Designing a minibinder against a DUF4158 domain

The target is a DUF4158 domain-containing protein from Streptosporangiaceae.

Target sequence: MAVDYLSDEQVRRYGAFVADPTPEELEQFFFLDEQGLVEARKKRRKHNRLGWSVQWGTVRMLGTFLEDPIEVPWAVVDYVAEQLGIDDPSCIKQYAERSETQYEHTGEIRKLLTFREFAEAEE

Starting binder: SDLEEIARKLIEMNDYIKQLDNYEEGAEEDEVLDDKIYTLVVQIKALLDEAAKHAPKEIVDQLQEIFDALMKLVQ

The predicted pose of the binder on its target:
């Protein structure tokens, strides 16, 4: 099966990574600003902080949540982990095993994105 | 009853959450508590979903609110 038959735009519309994000895309979508750091750090567990943050950037870049939220390029996981001070990003594999937590986080992120759009519209 | 079982599990979950204050992240006891808490999360969610089909809405909503509050503590 050839992955190349879909454009990057079609992949973004249908929610999948086809290649590592560029450095510009990492900075645009996976850089944790002050709000992102505050929300991530509310999670007690290292793997939850990392998993939440990866999902946060993924939905901003791709426009959808992934069915498997850690099916992302390792470059993404490394970029996020460094910002969170996480020495061993492989801990994200523990996040993959906790589907109820993943689901809770997708709901949380949807709410945060709705609020953020409202706040930006108010000037 | 289903509602009593949910309440007992919420109490147990809260007790494990309090015990987390005794340990640092990554300690053996901390990891054991985390696994026990997650097992309860899965069980309570299933019980709440089932209770919502049959039990008084007001009571289910109160239990759901407590569960949601505990979930914020264990993320």
């Amino acid at each position: 099966m050839a992955v190349d038959y879909l454009s990057d735009e079609q992949v973004r519309r249908y929610g999948a990574f086809v290649a590592d994000p560029t450095p510009e895309e990492l900075e645009q979508f996976f850089f944790l600003d002050e709000q992102g750091l505050v929300e991530a750090r509310k999670k007690r567990r290292k793997h939850n902080r990392l998993g939440w943050s990866v999902q946060w950037g993924t939905v901003r870049m791709l426009g959808t949540f992934l069915e498997d939220p850690i099916e992302v390029p390792w470059a993404v996981v490394d970029y996020v982990a460094e910002q969170l001070g996480i020495d061993d990003p492989s801990c994200i594999k523990q996040y993959a095993e906790r589907s109820e937590t993943q689901y809770e986080h997708t709901g949380e992120i949807r709410k945060l994105l709705t609020f953020r759009e409202f706040a930006e519209a108010e000037e | 009853s289903d509602l009593e079982e949910i309440a007992r599990k919420l109490i147990e979950m809260n007790d494990y959450i309090k015990q987390l204050d005794n340990y640092e992240e990554g300690a053996e006891e901390d990891e054991v508590l985390d696994d026990k808490i997650y097992t309860l999360v899965v069980q309570i969610k299933a019980l709440l979903d089932e209770a919502a089909k049959h039990a008084p809405k007001e009571i289910v909503d109160q239990l759901q609110e407590i569960f949601d509050a505990l979930m914020k503590l264990v993320q």

Every structure and binding outcome here is predicted by computation rather than measured.

Q: If the first step introduces D to W at position 30, D to Y at position 34 and K to Y at position 45, should we expect the binder to improve?

A: No, expect a steep decline. On the binder's second helix, D30 forms salt bridges with target R44 and R45, D34 with target R45 and R98, and K45 with target E100. The variant has no reliable placement, plausibly because neutral aromatics cannot pair charges. The starting design remains the running best.

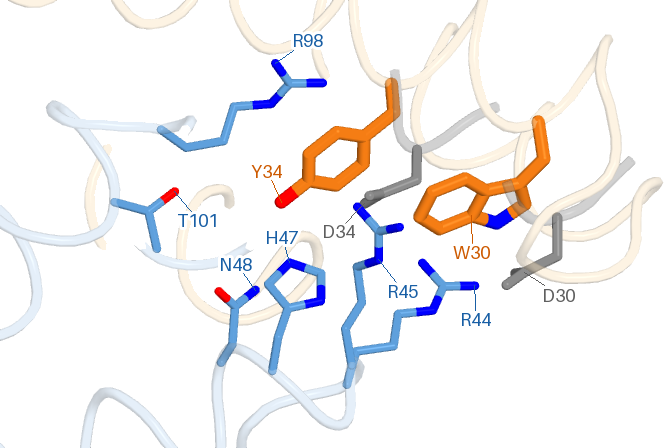
D to W at position 30 and D to Y at position 34 near target R44, R45 and R98, with old side chains gray, new ones orange and target residues blue. Only one of the repeated predictions is pictured each time, with dashes for its possible hydrogen bonds; the description keeps to bonds found in a majority of the models.

Q: Are Y to N at position 23, D to R at position 34 and Q to L at position 75 predicted to weaken or strengthen the binder's grip?

A: Weaken it greatly, leaving the docking uncertain. Loop residue Y23 only grazes target R44, while terminal Q75 hydrogen-bonds to target N48 and H105. A likely culprit is position 34, where a positive charge would repel the arginines that aspartate attracts.

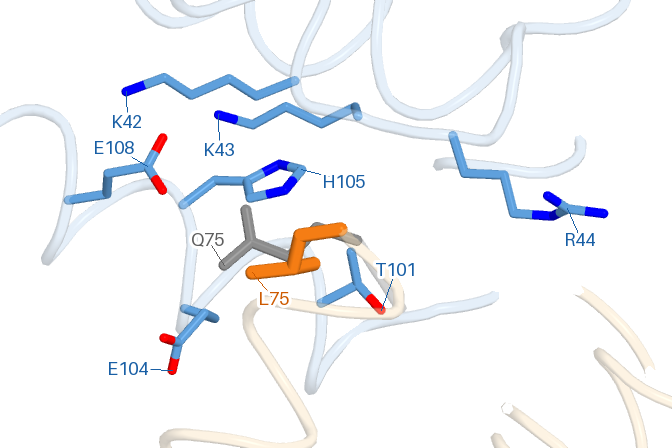
Q to L at position 75, overlaid on the earlier pose near target K43 and H105.

Q: Is a variant with D to Y at position 30, Y to E at position 38 and Q to F at position 75 predicted to beat the running best?

A: No, it falls far behind, with no dependable pose. Y38, on the second helix, packs against target R98 and E100 and hydrogen-bonds to the backbone of target S99 and E100. Glutamate would swap that ring for a charge beside another acid, while position 30 again loses its charge.

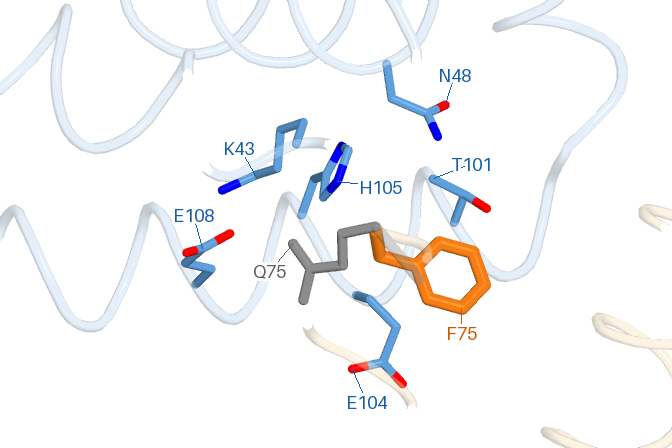
Q to F at position 75, near target N48 and H105.

Q: Are L to I at position 20, Y to H at position 23 and E to R at position 25 predicted to harm or help the complex?

A: Harm it badly, and no convincing arrangement emerges. L20, on the first helix, rests against target R44. Loop residue E25 pairs with target R49 and hydrogen-bonds to the backbone of target K46, so reversing its charge probably causes repulsion.

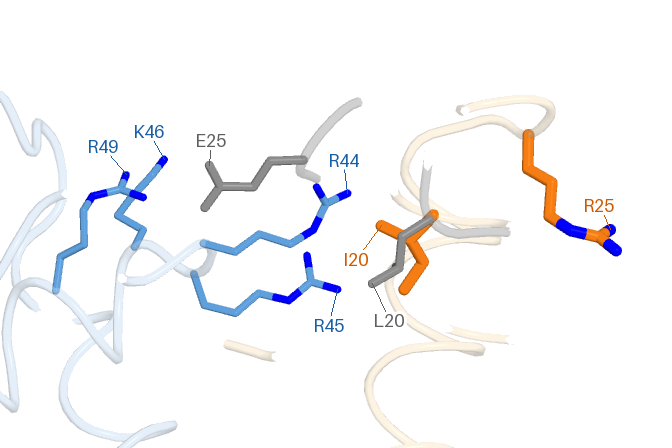
L to I at position 20 and E to R at position 25, overlaid on the earlier pose near target R44, K46 and R49.

Q: Do D to Y at position 30, Y to M at position 38 and V to F at position 74 make this a weaker predicted binder?

A: Yes, weaker, with an unsettled pose. V74, on the third helix, only brushes target N48. The loss more plausibly comes from removing D30's charge and Y38's ring and hydroxyl.

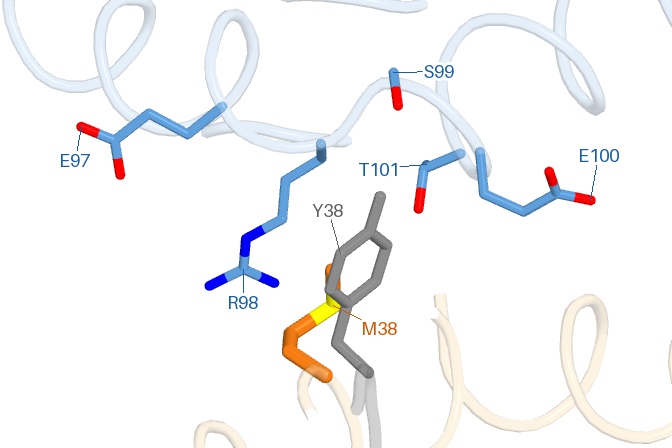
Y to M at position 38, near target R98, S99 and E100.

Q: Is tighter or looser binding expected after L to R at position 20, Y to F at position 38 and V to I at position 42?

A: Much looser, without a trustworthy placement. Second-helix V42 scarcely reaches target E100. Phenylalanine keeps Y38's ring but lacks its hydrogen-bonding hydroxyl, and arginine at position 20 would bring like charge toward target R44. Either could be responsible.

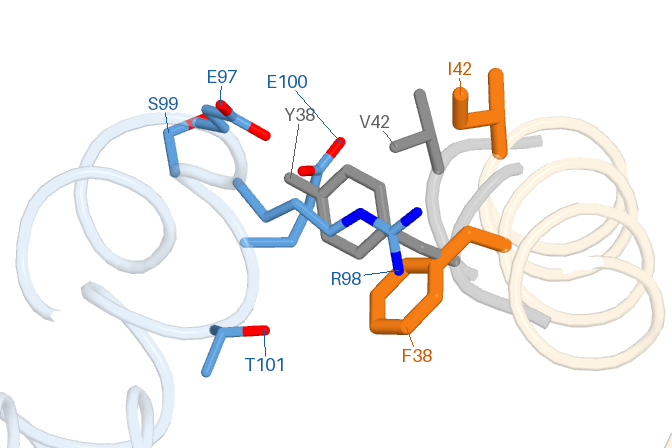
Y to F at position 38 and V to I at position 42, near target R98 and E100.

Q: Should we expect improvement from D to S at position 68?

A: No, expect no meaningful change. Neither residue at this third-helix position keeps contact with the target. Elsewhere, binder E25 gains packing against target K46 and binder K45 leaves target E100. The starting design is still the running best.

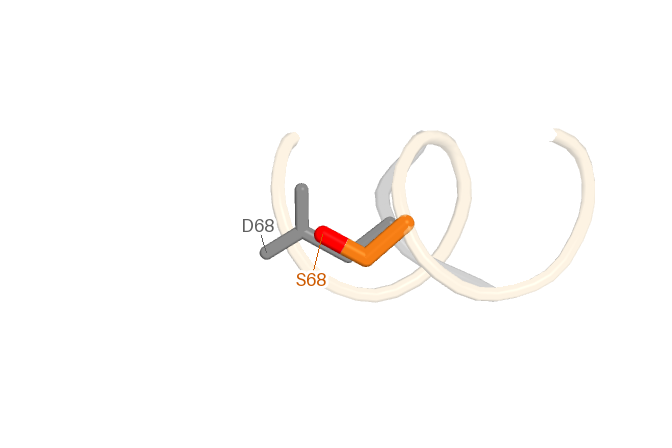
D to S at position 68, with no target residue close enough to draw.

Q: Does M to K at position 71 weaken or strengthen the predicted grip?

A: It strengthens it. M71, on the third helix, lies against target E104. Lysine's long chain preserves that packing and its positive tip adds a salt bridge, the likely source of the gain. Binder Q75 also shifts from target K43 to target T101, while binder K45 loses its bridge to target E100. This becomes the running best.

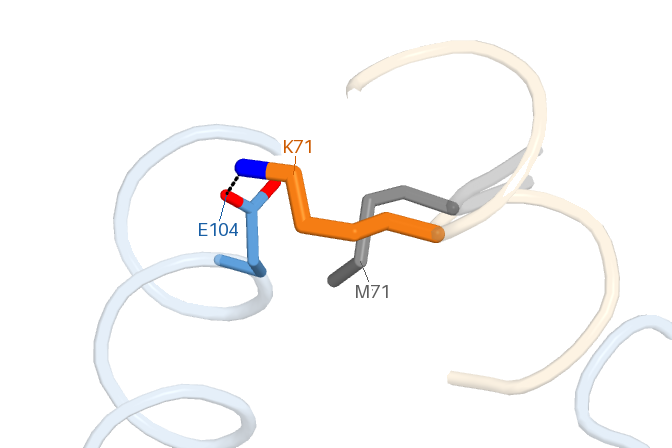
M to K at position 71, beside target E104.

Q: Is a variant with L to M at position 20, D to S at position 68 and Q to M at position 75 predicted to improve on the running best?

A: Yes, an improvement, and all three replacements carry forward. M20 keeps leucine's contacts with target R44, and S68 stays clear of the target. M75 gives up glutamine's hydrogen bond to target T101 but packs across target E100, T101 and E104, retaining a backbone hydrogen bond to target H105. That broader packing may explain the gain, though this step does not isolate it.

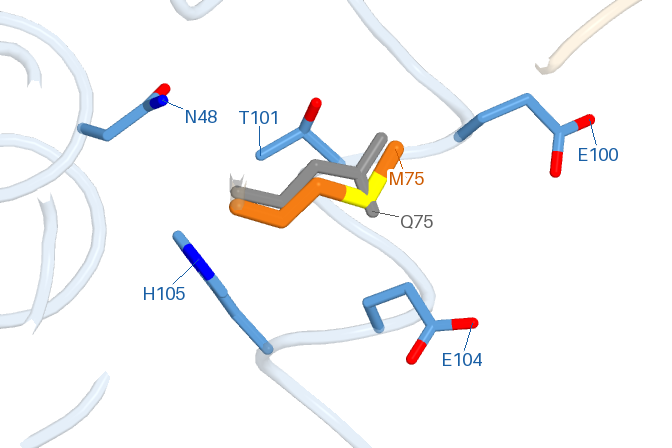
Q to M at position 75, near target E100, T101, E104 and H105.

Q: Are E to F at position 31, D to P at position 35 and Y to D at position 38 expected to be harmful or helpful?

A: Very harmful, leaving the pose in doubt. On the second helix, E31 has no lasting contact, but D35 pairs with target R98. Proline removes that charge and may kink the helix, while aspartate cannot reproduce Y38's packing.

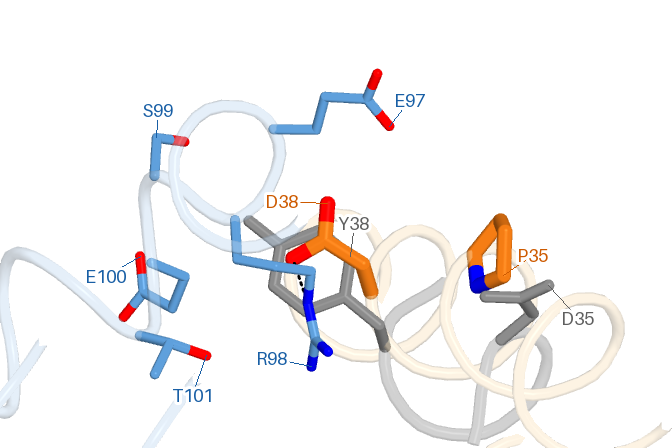
D to P at position 35 and Y to D at position 38, near target R98 and E100.

Q: Do E to L at position 31, D to G at position 34 and K to E at position 71 weaken predicted binding?

A: Yes, severely, and the variant finds no secure placement. Glycine removes the acid that pairs with target R45 and R98, and glutamate at position 71 would face target E104 with like charge. Both probably hurt.

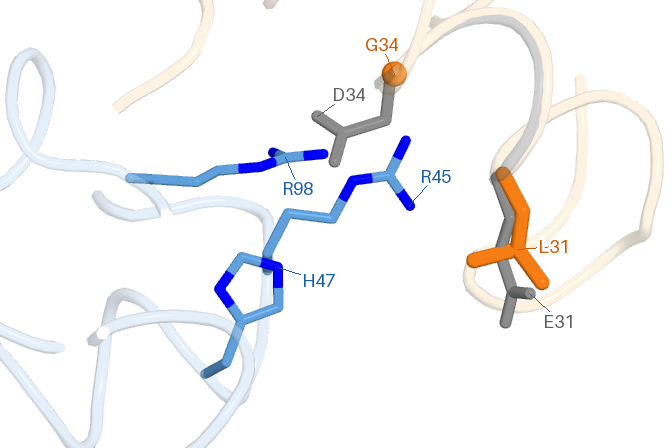
E to L at position 31 and D to G at position 34, overlaid on the earlier pose near target R45, H47 and R98.

Q: Is binding predicted to be tighter or looser after E to Q at position 5?

A: Neither, really. This first-helix position makes no steady contact with the target before or after, so its charge seems to matter little. The replacement is dropped.

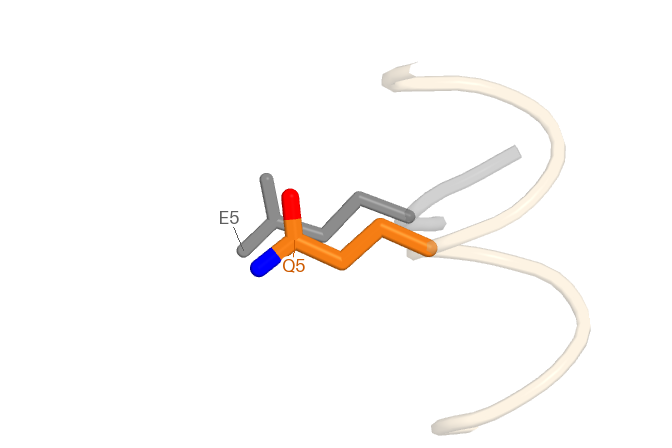
E to Q at position 5, with no target residue close enough to draw.

Q: If we introduce L to R at position 10, L to A at position 48 and H to Y at position 54, should we expect improvement?

A: Yes, and this becomes the running best. These positions, on the first and second helices, make no sustained target contact in either design, so direct contacts do not explain the gain. The interface does shift: binder E25 trades its bridge to target R49 for one to target R45 and packs against target R45 and K46, while binder M20 leaves target R44.

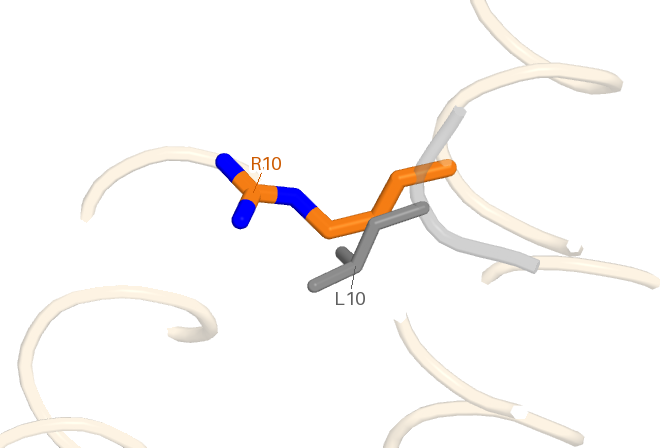
L to R at position 10, with the old binder overlaid on the new pose and no target residue close enough to draw.

Q: Do E to L at position 25, E to Q at position 31 and Y to I at position 38 weaken or strengthen the modelled grip?

A: They weaken it sharply, and the docking becomes unreliable. E31 rests against target Q94 in the running best, and glutamine is a mild substitute. The likelier costs are E25's pairing with target R45 and Y38's hydrogen bonding, which hydrocarbon side chains cannot supply.

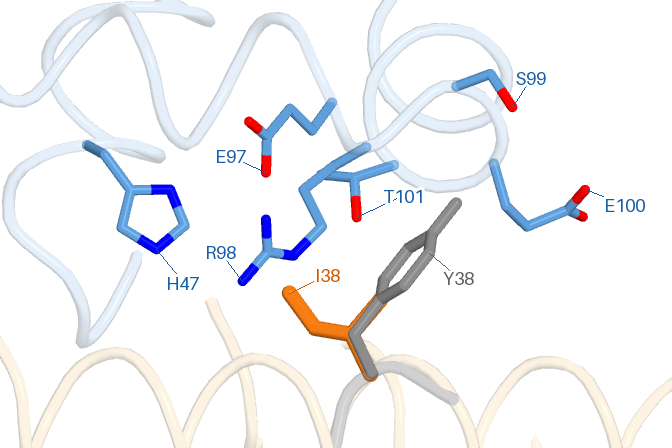
Y to I at position 38, overlaid on the earlier pose near target R98, S99 and E100.

Q: Is a variant with D to T at position 35, K to N at position 71 and K to D at position 72 predicted to surpass the running best?

A: No, it falls behind. Salt bridges give way to hydrogen bonds, from T35 to target R98 and from N71 to target E104. Third-helix position 72 loses its faint touch on target K42 and R44. Binder K45 now pairs with target E104, apparently without making up the loss.

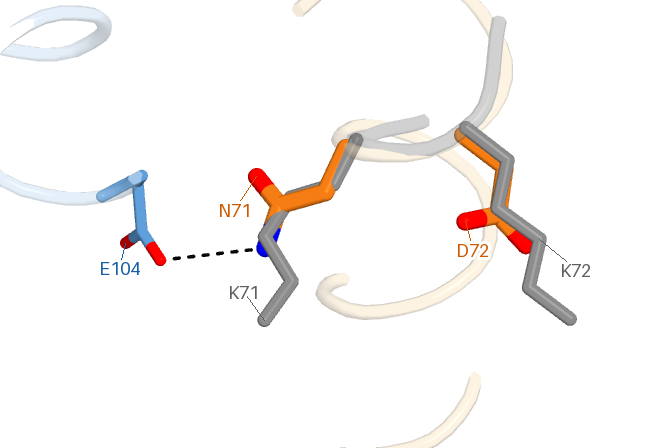
K to N at position 71 and K to D at position 72, with target E104.

Q: Is V to N at position 74 predicted to harm or help the complex?

A: Harm it. V74's backbone hydrogen-bonds to target N48, whereas N74 packs against target K42 and bonds backbone to backbone with target R44. Binder E25 returns from target R45 to R49, and binder K71 loses its bridge to target E104. Despite a new bridge from binder D21 to target R44, this rearrangement seems a poor trade.

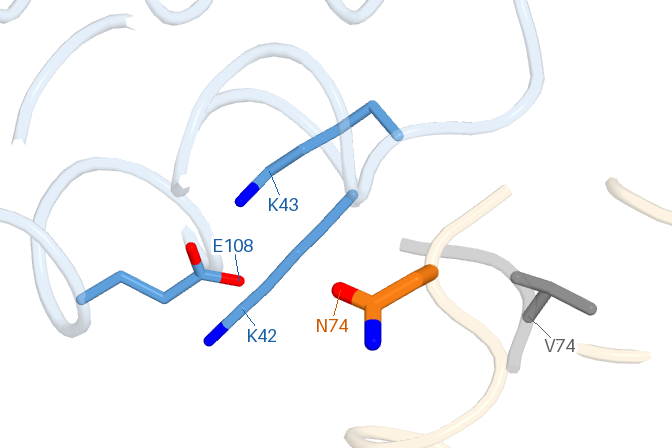
V to N at position 74 near target K42 and K43, with the old binder overlaid on the new pose.

Q: Do M to F at position 20, D to E at position 30 and K to R at position 72 make a weaker predicted binder?

A: Yes, much weaker. Locally, little seems lost: F20 packs against target R45, which methionine only skims, E30 keeps the bridge to it, and R72 remains peripheral. But binder E25 loses its hold on target R45 and the backbone of target K46. The larger side chains may crowd it out.

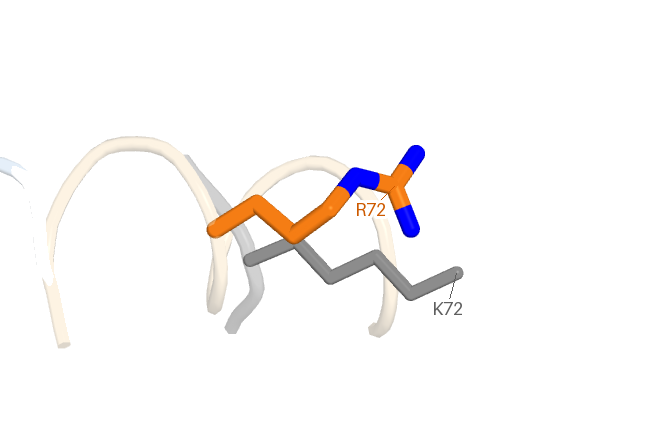
K to R at position 72, with no target residue close enough to draw.

Q: Is tighter or looser binding expected after D to S at position 15, D to Q at position 35 and I to A at position 37?

A: Tighter, and all three carry forward. First-helix position 15 and second-helix position 37 stay off the target. D35 pairs with target R98 but sits near acidic target E97, and neutral Q35 hydrogen-bonds to R98 without that repulsion. Binder I17 gains packing against target R44, and binder M20 and D34 against target R45, while binder K45 leaves target E100. Charge relief may contribute, but threonine also offers it in a variant that declines, so the credit is uncertain.

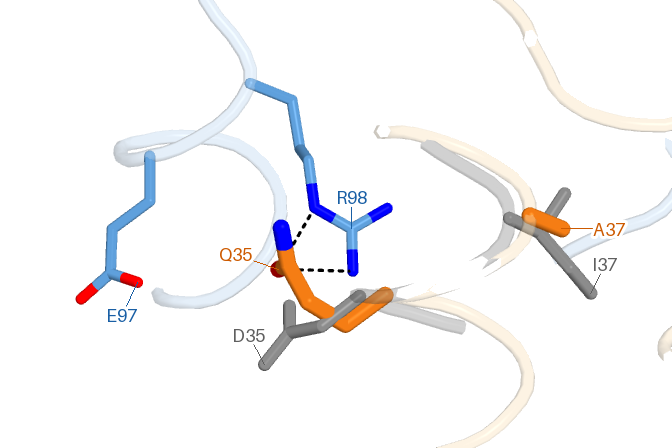
D to Q at position 35 and I to A at position 37, with target E97 and R98.

This last design is the overall best, with a confidently modelled interface and predicted binding far better than the start's.

Final binder: SDLEEIARKRIEMNSYIKQMDNYEEGAEEDEVLDQKAYTLVVQIKALADEAAKYAPKEIVDQLQEIFSALKKLVM

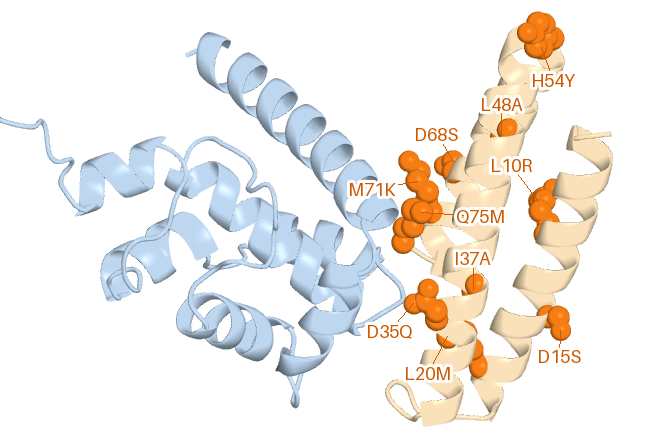
The final complex, with the target pale blue, the binder pale orange and side chains differing from the start as orange spheres.

The predictions favor a binder that matches this target's charges patch by patch. Acids at binder positions 25, 30 and 34 surround target R45, with D34 also reaching target R98 and H47. Position 35, near both target R98 and E97, accommodates a neutral hydrogen bonder, glutamine. Tyrosine at position 38 supplies packing and hydrogen bonds along target R98 to E100, and every variant lacking it declines, though always with other replacements present.

On the acidic side, the predictions favor lysine at binder position 71 against target E104, the one gain isolated by a single replacement. Flexible methionine at position 75 covers target E100, T101 and E104, and valine at position 74 is preferred to asparagine. Binder I17, M20, V42 and F67 add hydrophobic packing. The predictions argue against removing or reversing the acids around target R45, crowding them with larger side chains, putting proline in the second helix, or facing target E104 with another acid.